# Fitting a nanobody to a greasy strand ringed by charge

The target is an AbrB/MazE/SpoVT family DNA-binding domain-containing protein from Bacillus, and the sequence used here may be just one domain of it. The binder is a nanobody, a single antibody domain that reaches its target mainly through three loops, CDR1, CDR2 and CDR3.

The chemical problem is a mixed surface. In the middle lie target strands carrying Leu29, Phe30 and Val54, which offer greasy side chains, alongside Gly28, which leaves its backbone open to hydrogen bonds. Around them sit charges of both signs: Lys26, Lys45 and Arg56 on one hand, Asp27 and Asp48 on the other. A binder has to cover the greasy part and still answer the charges.

Target sequence: MTIIKKIDKNGQITIPKDMLRELNFKDGLFVSVYRRQHLIIIEQKVNDAVSQCVLRNGRVSVPVELRYLLKIDNFTRLEVNVCLSTQKVFIKPLLQ

Starting nanobody: EVQLVESGGGLVQAGGSLRLSCVASGIGANLKYAAWYRQPPGNERDWVATINPVQTAYADSVKGRFTVSRDNAKNTLYLQMNSLEPEDTATYYCWDQRRNIWGQGTLVTVSS

Co-folded model of the target and the binder:
Amino acid sequence: MTIIKKIDKNGQITIPKDMLRELNFKDGLFVSVYRRQHLIIIEQKVNDAVSQCVLRNGRVSVPVELRYLLKIDNFTRLEVNVCLSTQKVFIKPLLQ
Amino acid sequence: EVQLVESGGGLVQAGGSLRLSCVASGIGANLKYAAWYRQPPGNERDWVATINPVQTAYADSVKGRFTVSRDNAKNTLYLQMNSLEPEDTATYYCWDQRRNIWGQGTLVTVSS
């Protein structure tokens, strides 16, 4: 499942409710938000070595450090994919 | 094998207060990433509050009235509930995110 999104003014990305349901992601969950190469990965497995963000109303903050490293601003198109077998969300900045 | 047991629920008048406790027991028990959820009668389980070592977060409906806290020495999670309203009536559940385990729940009934 692939959807195009942008970061809002508060540095958050909204994950569609259908993707959240498929992943069994619920409000109040801590999610790990981290980078692998050019991708941002979101998963519910907690990991103290990376940023832990709270899922609230389908929104997750993308840490400033990751936005800086990947040159993401409010106009950057982000390709959002889910992998159900690994229970991860993958966010890929699209070149413009 | 870790088990969670909630306590502190009961009947309270609107405007009142209750403090819920959730004790984690078992080898390696640690409520480092934990939350309170509640299930109102006839409804789905709703998020209430979430805690880890550096942050807390609250559902909008309870913000300013409820406080989540933790006692690491006792492996106990607390929920202080003030200014209770009839809409807060629910079974309250403790959740350990790392292990994806739930307590059995404690019933809170708020009467008008």

Residues are numbered sequentially along each chain, not by an antibody scheme. Everything said here about binding comes from computed structure predictions, not from laboratory measurements.

In the starting model, CDR1 contributes Lys32, in a salt bridge with target Asp48, and Tyr33, which lies against Phe30, Val46, Asp48 and Gln52 and hydrogen-bonds to Asp48. In CDR2, Thr50, Asn52 and Gln55 all touch Phe30, while Ala57 meets Val54. CDR3 adds Trp95 and Gln97 over Leu29, and framework residues Tyr37, Trp47 and Trp102 fill in the edge near Lys26 and Asp27. This design is the first running best, and each step changes whichever design holds that place.

## Step 1: Q97Y

The Q97Y substitution is predicted to reduce affinity for the target, by a large margin, so the running best keeps Gln97. This CDR3 glutamine rests on target Leu29 and Phe30, and its side chain hydrogen-bonds to the backbone of Phe30 and Gln44. With tyrosine, the model finds no placement it can trust, so there are no new contacts to compare. A likely reason is that the bulkier aromatic ring cannot replace the amide's paired hydrogen bonds.

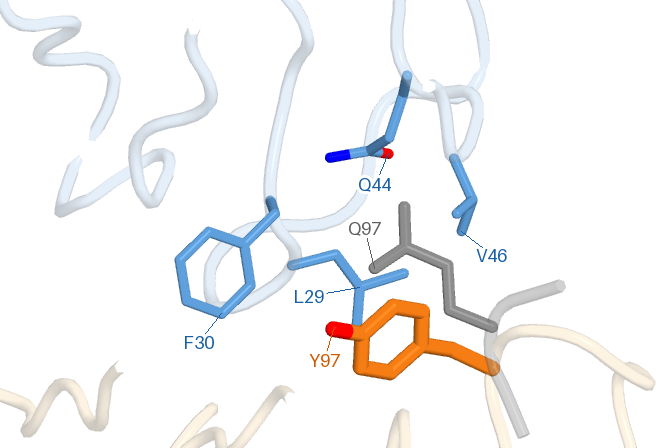
Close-up of Q97Y, with the old side chain in gray, the new one in orange, and target residues Leu29, Phe30, Gln44 and Val46 in blue. In every panel, a dashed line is a polar contact in that particular model; the text follows the consensus of the predictions, so the two can differ.

## Step 2: T56A/A57G

T56A/A57G, compared with the running best, is predicted to reduce affinity for the target sharply, and neither change is kept. Both residues are in CDR2. Thr56 has no lasting contact with the target, whereas Ala57 sits against Val54. The altered loop gives no dependable pose. Glycine has no side chain to offer Val54, which may contribute, but the two changes came together and their effects cannot be separated.

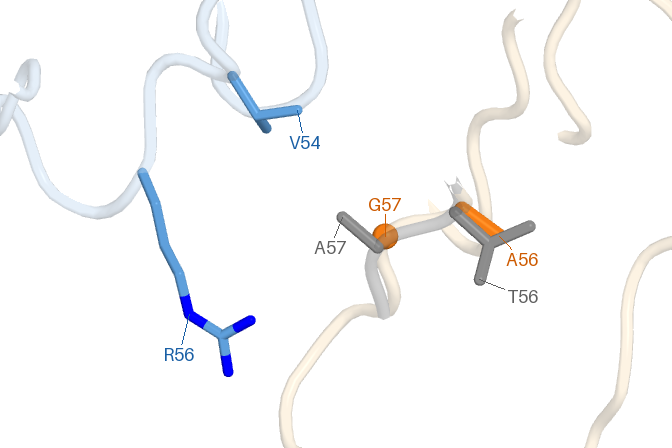
Close-up of T56A/A57G beside target residues Val54 and Arg56.

## Step 3: Y33S

With Y33S, the predicted affinity of the binder for the target falls steeply, and Tyr33 stays. In CDR1, this tyrosine covers Phe30, Val46, Asp48 and Gln52 on the target and hydrogen-bonds to Asp48. The serine version has no reliable modelled pose. Serine is small and has no ring, so it probably leaves much of that surface uncovered.

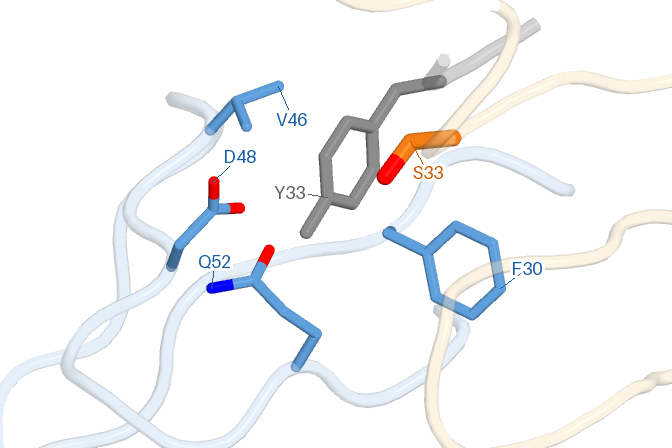
Close-up of Y33S beside target residues Phe30, Val46, Asp48 and Gln52.

## Step 4: A57V

With A57V in place, predicted binding to the target is much weaker than for the running best, which therefore keeps Ala57. The alanine makes a small greasy contact with target Val54. Valine is just as greasy and only modestly larger, yet the model no longer settles on a pose. Crowding is a plausible cause, though without a trustworthy structure it remains a guess.

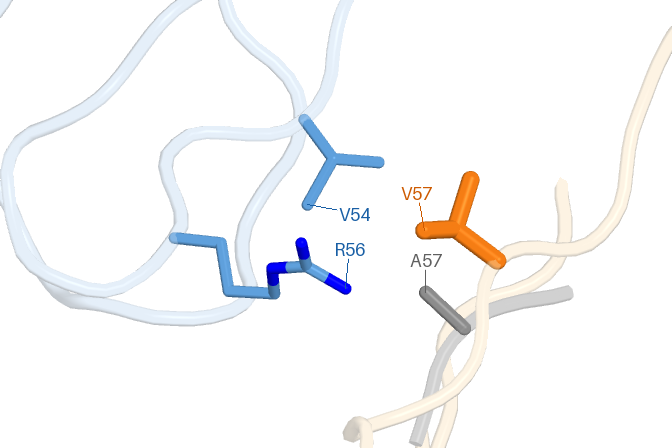
Close-up of A57V beside target residues Val54 and Arg56.

## Step 5: N52R

Per the model, N52R probably lowers affinity for the target, and the change is dropped. Asn52, in CDR2, touches Phe30. Arginine keeps that contact and adds one with Gln52 of the target. Meanwhile its neighbor Gln55 loses both its contact with Phe30 and its hydrogen bond to the backbone of Gln52. The long, charged side chain seems to gain its place at the neighbor's expense.

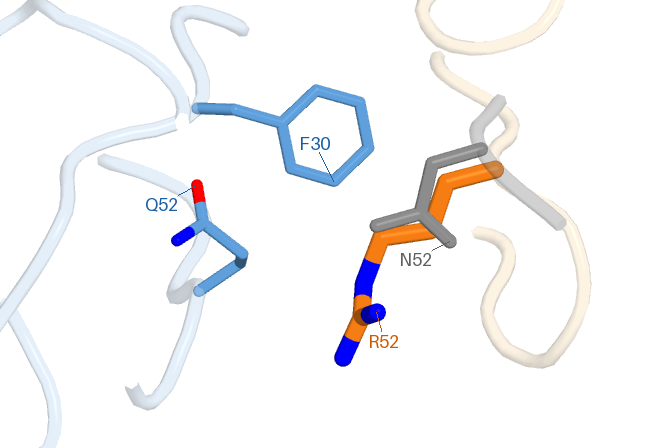
Close-up of N52R beside target residues Phe30 and Gln52.

## Step 6: T50F/A57W

The T50F/A57W substitution is predicted to reduce affinity for the target, and the running best is unchanged. Thr50 had been lying on Gly28 and Phe30, with a hydrogen bond to the backbone of Gly28, and Ala57 on Val54. In the new model the binder docks differently: Phe50 meets Val64 and Glu65, and Trp57 meets Glu65 and Tyr68. Two large aromatic side chains probably do not fit where two small ones did, but the pair cannot be untangled.

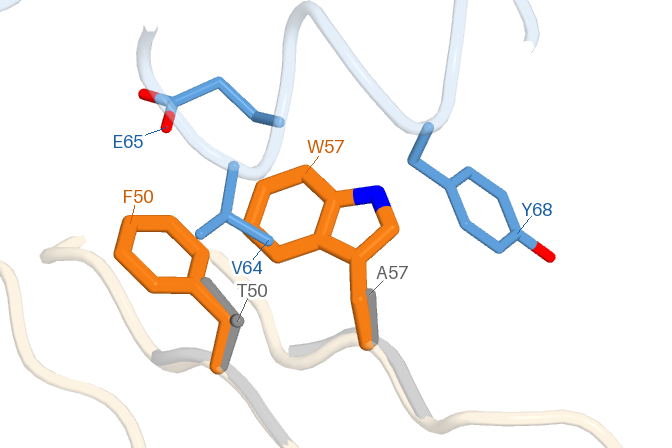
Close-up of T50F/A57W, with the old binder laid onto the new pose, beside target residues Val64, Glu65 and Tyr68.

## Step 7: Q55I

Q55I, compared with the running best, is predicted to enhance affinity for the target, and it is carried forward. In CDR2, Gln55 both touched Phe30 and hydrogen-bonded to the backbone of target Gln52. Isoleucine gives up the hydrogen bond and keeps the contact with Phe30. The likely reason is that a greasy side chain suits an aromatic neighbor better than a polar amide does.

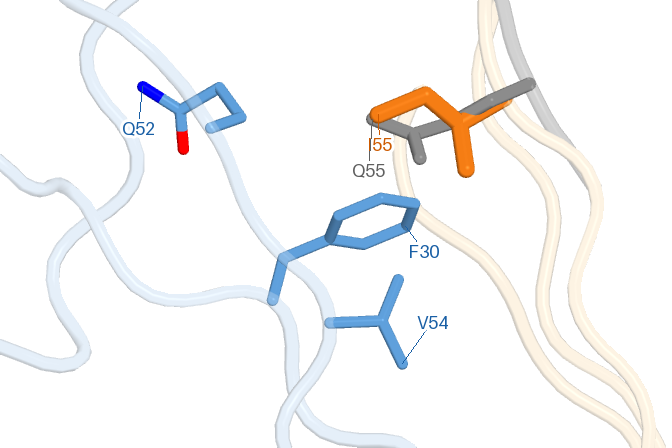
Close-up of Q55I beside target residues Phe30, Gln52 and Val54.

## Step 8: Y33D

With Y33D, the predicted affinity of the binder for the target rises, and the running best now carries Asp33 along with Ile55. Tyr33 had been touching Phe30, Val46 and Gln52 and hydrogen-bonding to Asp48. Aspartate instead forms a salt bridge with target Lys45 and still touches Phe30. Nearby, Thr50 gains Val54, Asn52 gains a hydrogen bond to Gln52 and Ile55 gains contact with Gln52, while Gln97 loses its bond to the backbone of Gln44. Opposite charges meeting at Lys45 probably account for much of the gain.

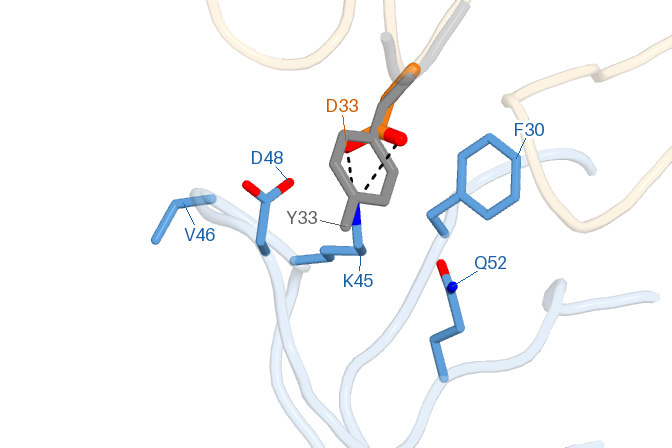
Close-up of Y33D beside target residues Phe30, Lys45, Val46, Asp48 and Gln52.

## Step 9: V54R/R98K

With V54R/R98K in place, predicted binding to the target is stronger than for the running best, and both changes are carried forward. The binder's residue 54, in CDR2, makes only a marginal contact with target Gln52 before and after. In CDR3, Arg98 had a salt bridge with Asp48 and touched Asn47, but also sat near the like-charged Lys45; Lys98 has no lasting contact at all. Lys32 now lies close to Lys45, another pairing of like charges. These contacts do not explain the improvement, nor show which change matters.

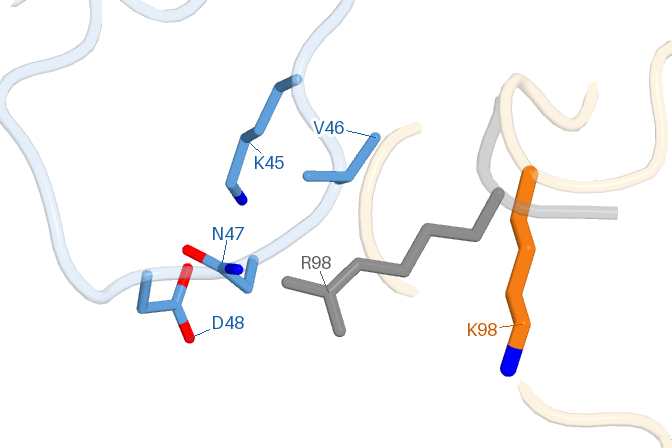
Close-up of R98K, from the pair V54R/R98K, beside target residues Lys45, Val46, Asn47 and Asp48.

## Step 10: N52F/Y58W

Per the model, N52F/Y58W probably lowers affinity for the target by a wide margin, and neither change is kept. Phe52 still touches Phe30 but loses the hydrogen bond that Asn52 made to target Gln52. Thr50 also loses its contacts with Gly28 and Val54. Residue 58 keeps its backbone hydrogen bond to Arg56 as tryptophan. Phenylalanine's lack of a polar group at 52 is a reasonable suspect, though the paired change leaves some doubt.

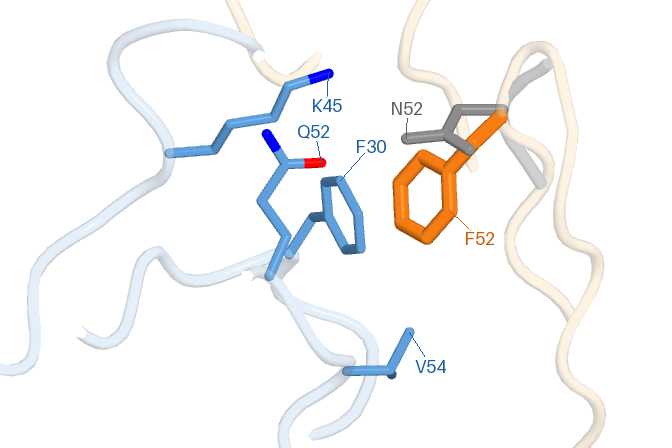
Close-up of N52F, from the pair N52F/Y58W, beside target residues Phe30, Lys45, Gln52 and Val54.

## Step 11: D33S

The D33S substitution is predicted to reduce affinity for the target, again by a large margin, so Asp33 stays. Serine still touches Phe30, but the salt bridge and the contact with Lys45 are gone. Thr50 also loses Val54, and Ile55 loses Gln52. An uncharged serine cannot pair with the lysine, which is the simplest explanation.

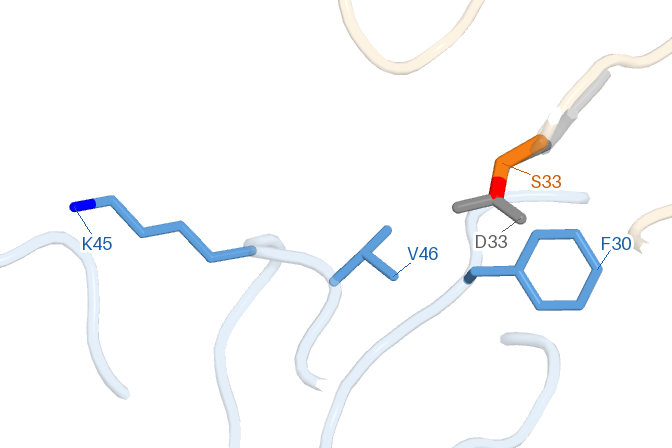
Close-up of D33S beside target residues Phe30, Lys45 and Val46.

## Step 12: T50W

T50W, compared with the running best, is predicted to reduce affinity for the target heavily, and Thr50 remains. In the running best this CDR2 threonine touches Gly28, Phe30 and Val54 and hydrogen-bonds to the backbone of Gly28. No credible pose emerges with tryptophan. Its size is probably too much for a spot that threonine already fills.

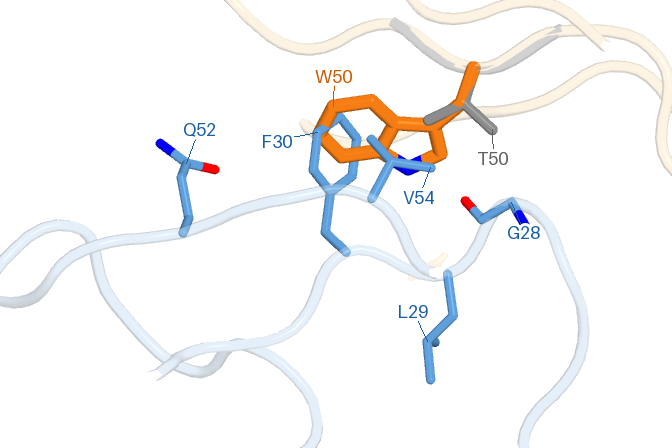
Close-up of T50W, laid onto the earlier design's pose, beside target residues Gly28, Leu29, Phe30, Gln52 and Val54.

## Step 13: T50M

With T50M, the predicted affinity of the binder for the target falls far, and the change is not kept. Methionine is slimmer than tryptophan and greasy enough for Phe30 and Val54, yet the model again cannot place the binder with confidence. Methionine has no hydroxyl with which to replace threonine's hydrogen bond to Gly28, which may be part of the cost.

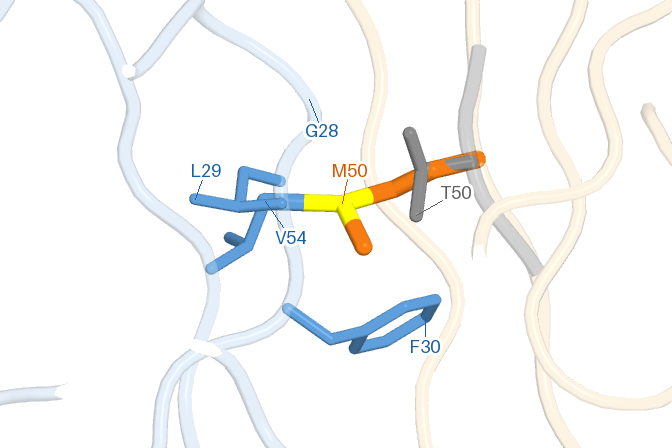
Close-up of T50M beside target residues Gly28, Leu29, Phe30 and Val54.

## Step 14: Y58R

With Y58R in place, predicted binding to the target is about the same as for the running best, which keeps Tyr58. The contact at this CDR2 position is a hydrogen bond from the binder's own backbone to target Arg56, and it survives the change. That probably explains why the side chain matters little here. Framework Lys63 also no longer sits close to the like-charged Arg56, with no visible benefit.

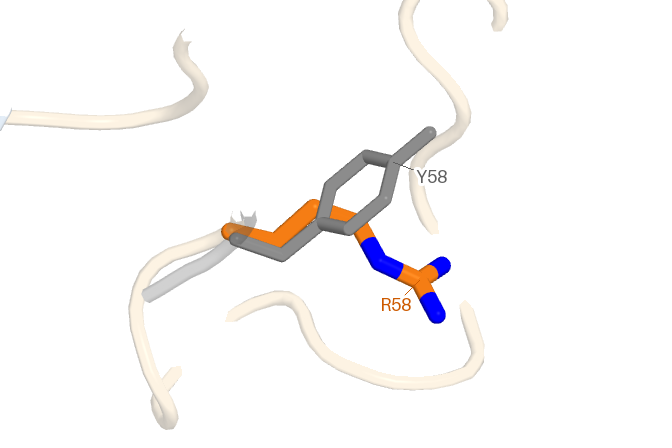
Close-up of Y58R, where no target residue is close enough to be drawn.

## Step 15: T50Q/I55F

Per the model, T50Q/I55F probably lowers affinity for the target severely, and the running best stands. Thr50 and Ile55 both lie on Phe30, with Thr50 also reaching Gly28 and Val54 and Ile55 reaching Gln52. The double variant has no pose worth interpreting. Both new side chains are larger than the old ones, so crowding is possible, but the blame cannot be divided between them.

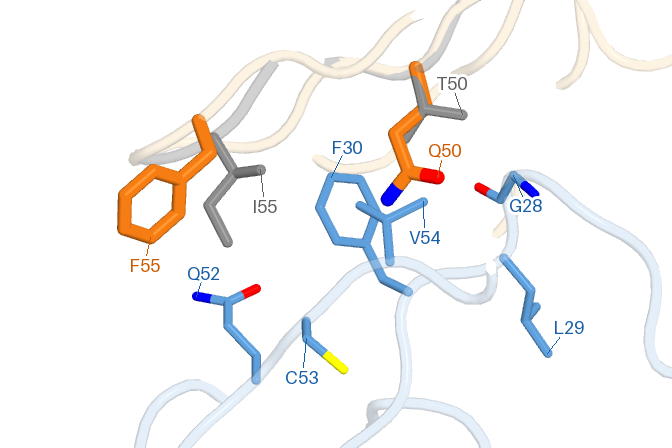
Close-up of T50Q/I55F, laid onto the earlier design's pose, beside target residues Gly28, Leu29, Phe30, Gln52, Cys53 and Val54.

## Step 16: T50L

The T50L substitution is predicted to reduce affinity for the target by a large margin, and it is not kept. Here the pose is readable. Leucine still touches Gly28, Phe30 and Val54, but the hydrogen bond to the backbone of Gly28 disappears, and Trp47 and Ala57 both lose contact with Val54. Leucine's purely greasy side chain cannot make that bond, which is probably a large part of the loss.

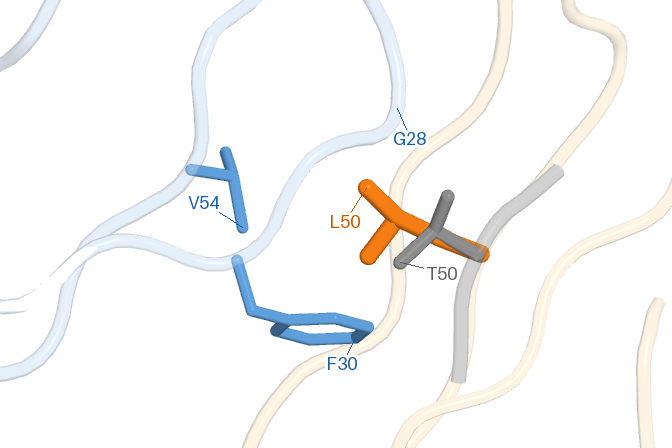
Close-up of T50L beside target residues Gly28, Phe30 and Val54.

## Step 17: A57L

A57L, compared with the running best, is predicted to reduce affinity for the target, so Ala57 stays. Leucine holds on to the contact with target Val54, but framework Trp47 loses its own contact there. The larger side chain probably takes up room that the tryptophan was using.

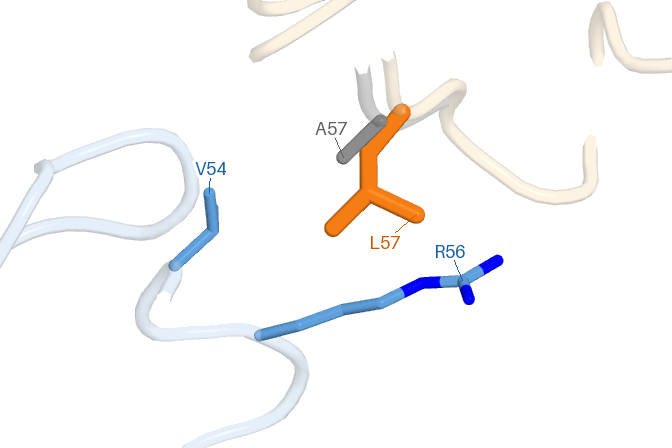
Close-up of A57L beside target residues Val54 and Arg56.

## Step 18: N52H

With N52H, the predicted affinity of the binder for the target falls sharply, and Asn52 is retained. Histidine still touches Phe30, but its hydrogen bond goes to Asp48 instead of Gln52, and Ile55 loses contact with Gln52. Being polar is evidently not enough in the model; histidine's larger ring probably disturbs the local fit.

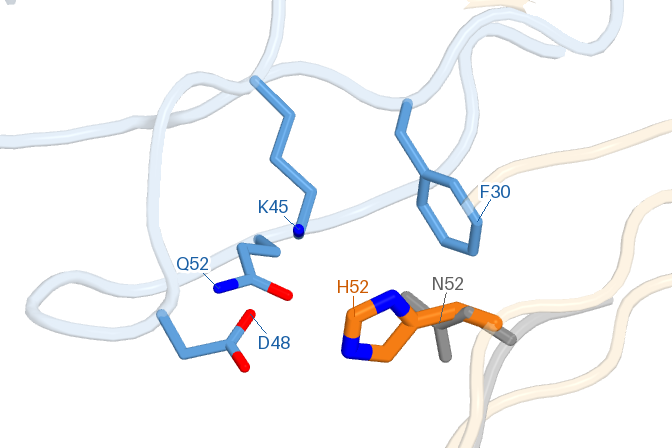
Close-up of N52H beside target residues Phe30, Lys45, Asp48 and Gln52.

## The final design

The best design overall is the one reached with V54R/R98K. It carries Y33D, V54R, Q55I and R98K, and its predicted affinity is far better than that of the starting nanobody.

Final nanobody: EVQLVESGGGLVQAGGSLRLSCVASGIGANLKDAAWYRQPPGNERDWVATINPRITAYADSVKGRFTVSRDNAKNTLYLQMNSLEPEDTATYYCWDQKRNIWGQGTLVTVSS

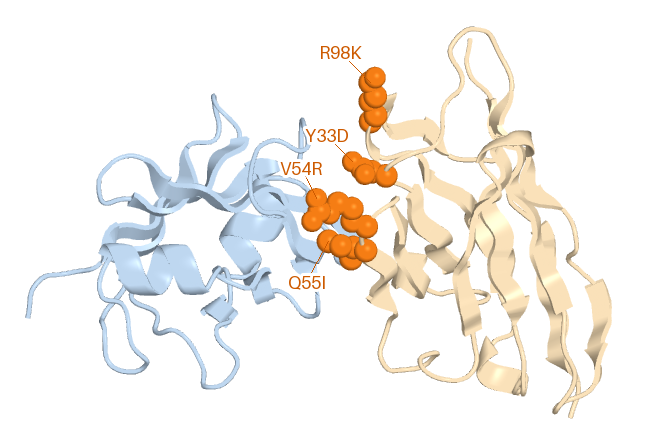
The whole final complex, with the target in pale blue, the binder in pale orange, and the side chains that differ from the start as orange spheres.

## What this target wants from a binder

The predictions favor a CDR2 that lies closely on Phe30 and Val54 without bulk. Position 50 wants a small side chain that can also hydrogen-bond to the backbone of Gly28. Threonine does both, and every replacement tried fares worse, although phenylalanine and glutamine were tested only alongside other changes. Position 57 wants alanine: valine and leucine both lose ground alone, while glycine and tryptophan do so in pairs. Size is not the whole story, since the smaller valine fares worse than leucine.

Position 52 favors asparagine, compact and polar, touching Phe30 and bonding to Gln52. Arginine and histidine are predicted to be worse, as is phenylalanine in a pair. Position 55 favors greasy isoleucine over glutamine against Phe30; phenylalanine there remains unresolved, because it came with a change at 50.

In CDR1, position 33 favors a negative charge facing Lys45. Tyrosine is a workable second choice, and serine fails in place of either. In CDR3, glutamine at 97 is worth keeping for its hydrogen bonds to the target backbone, with tyrosine the only alternative tried.

Position 58 looks tolerant of arginine, since its contact comes from the backbone. The benefit of V54R/R98K is best treated as a property of the pair. Lys32, Tyr37, Trp47, Asp60, Trp95 and Trp102 also line the final interface, but none was varied, so their importance is inferred only from their contacts. Above all, the predictions advise against placing larger side chains at 50 and 57, where even modest growth is costly.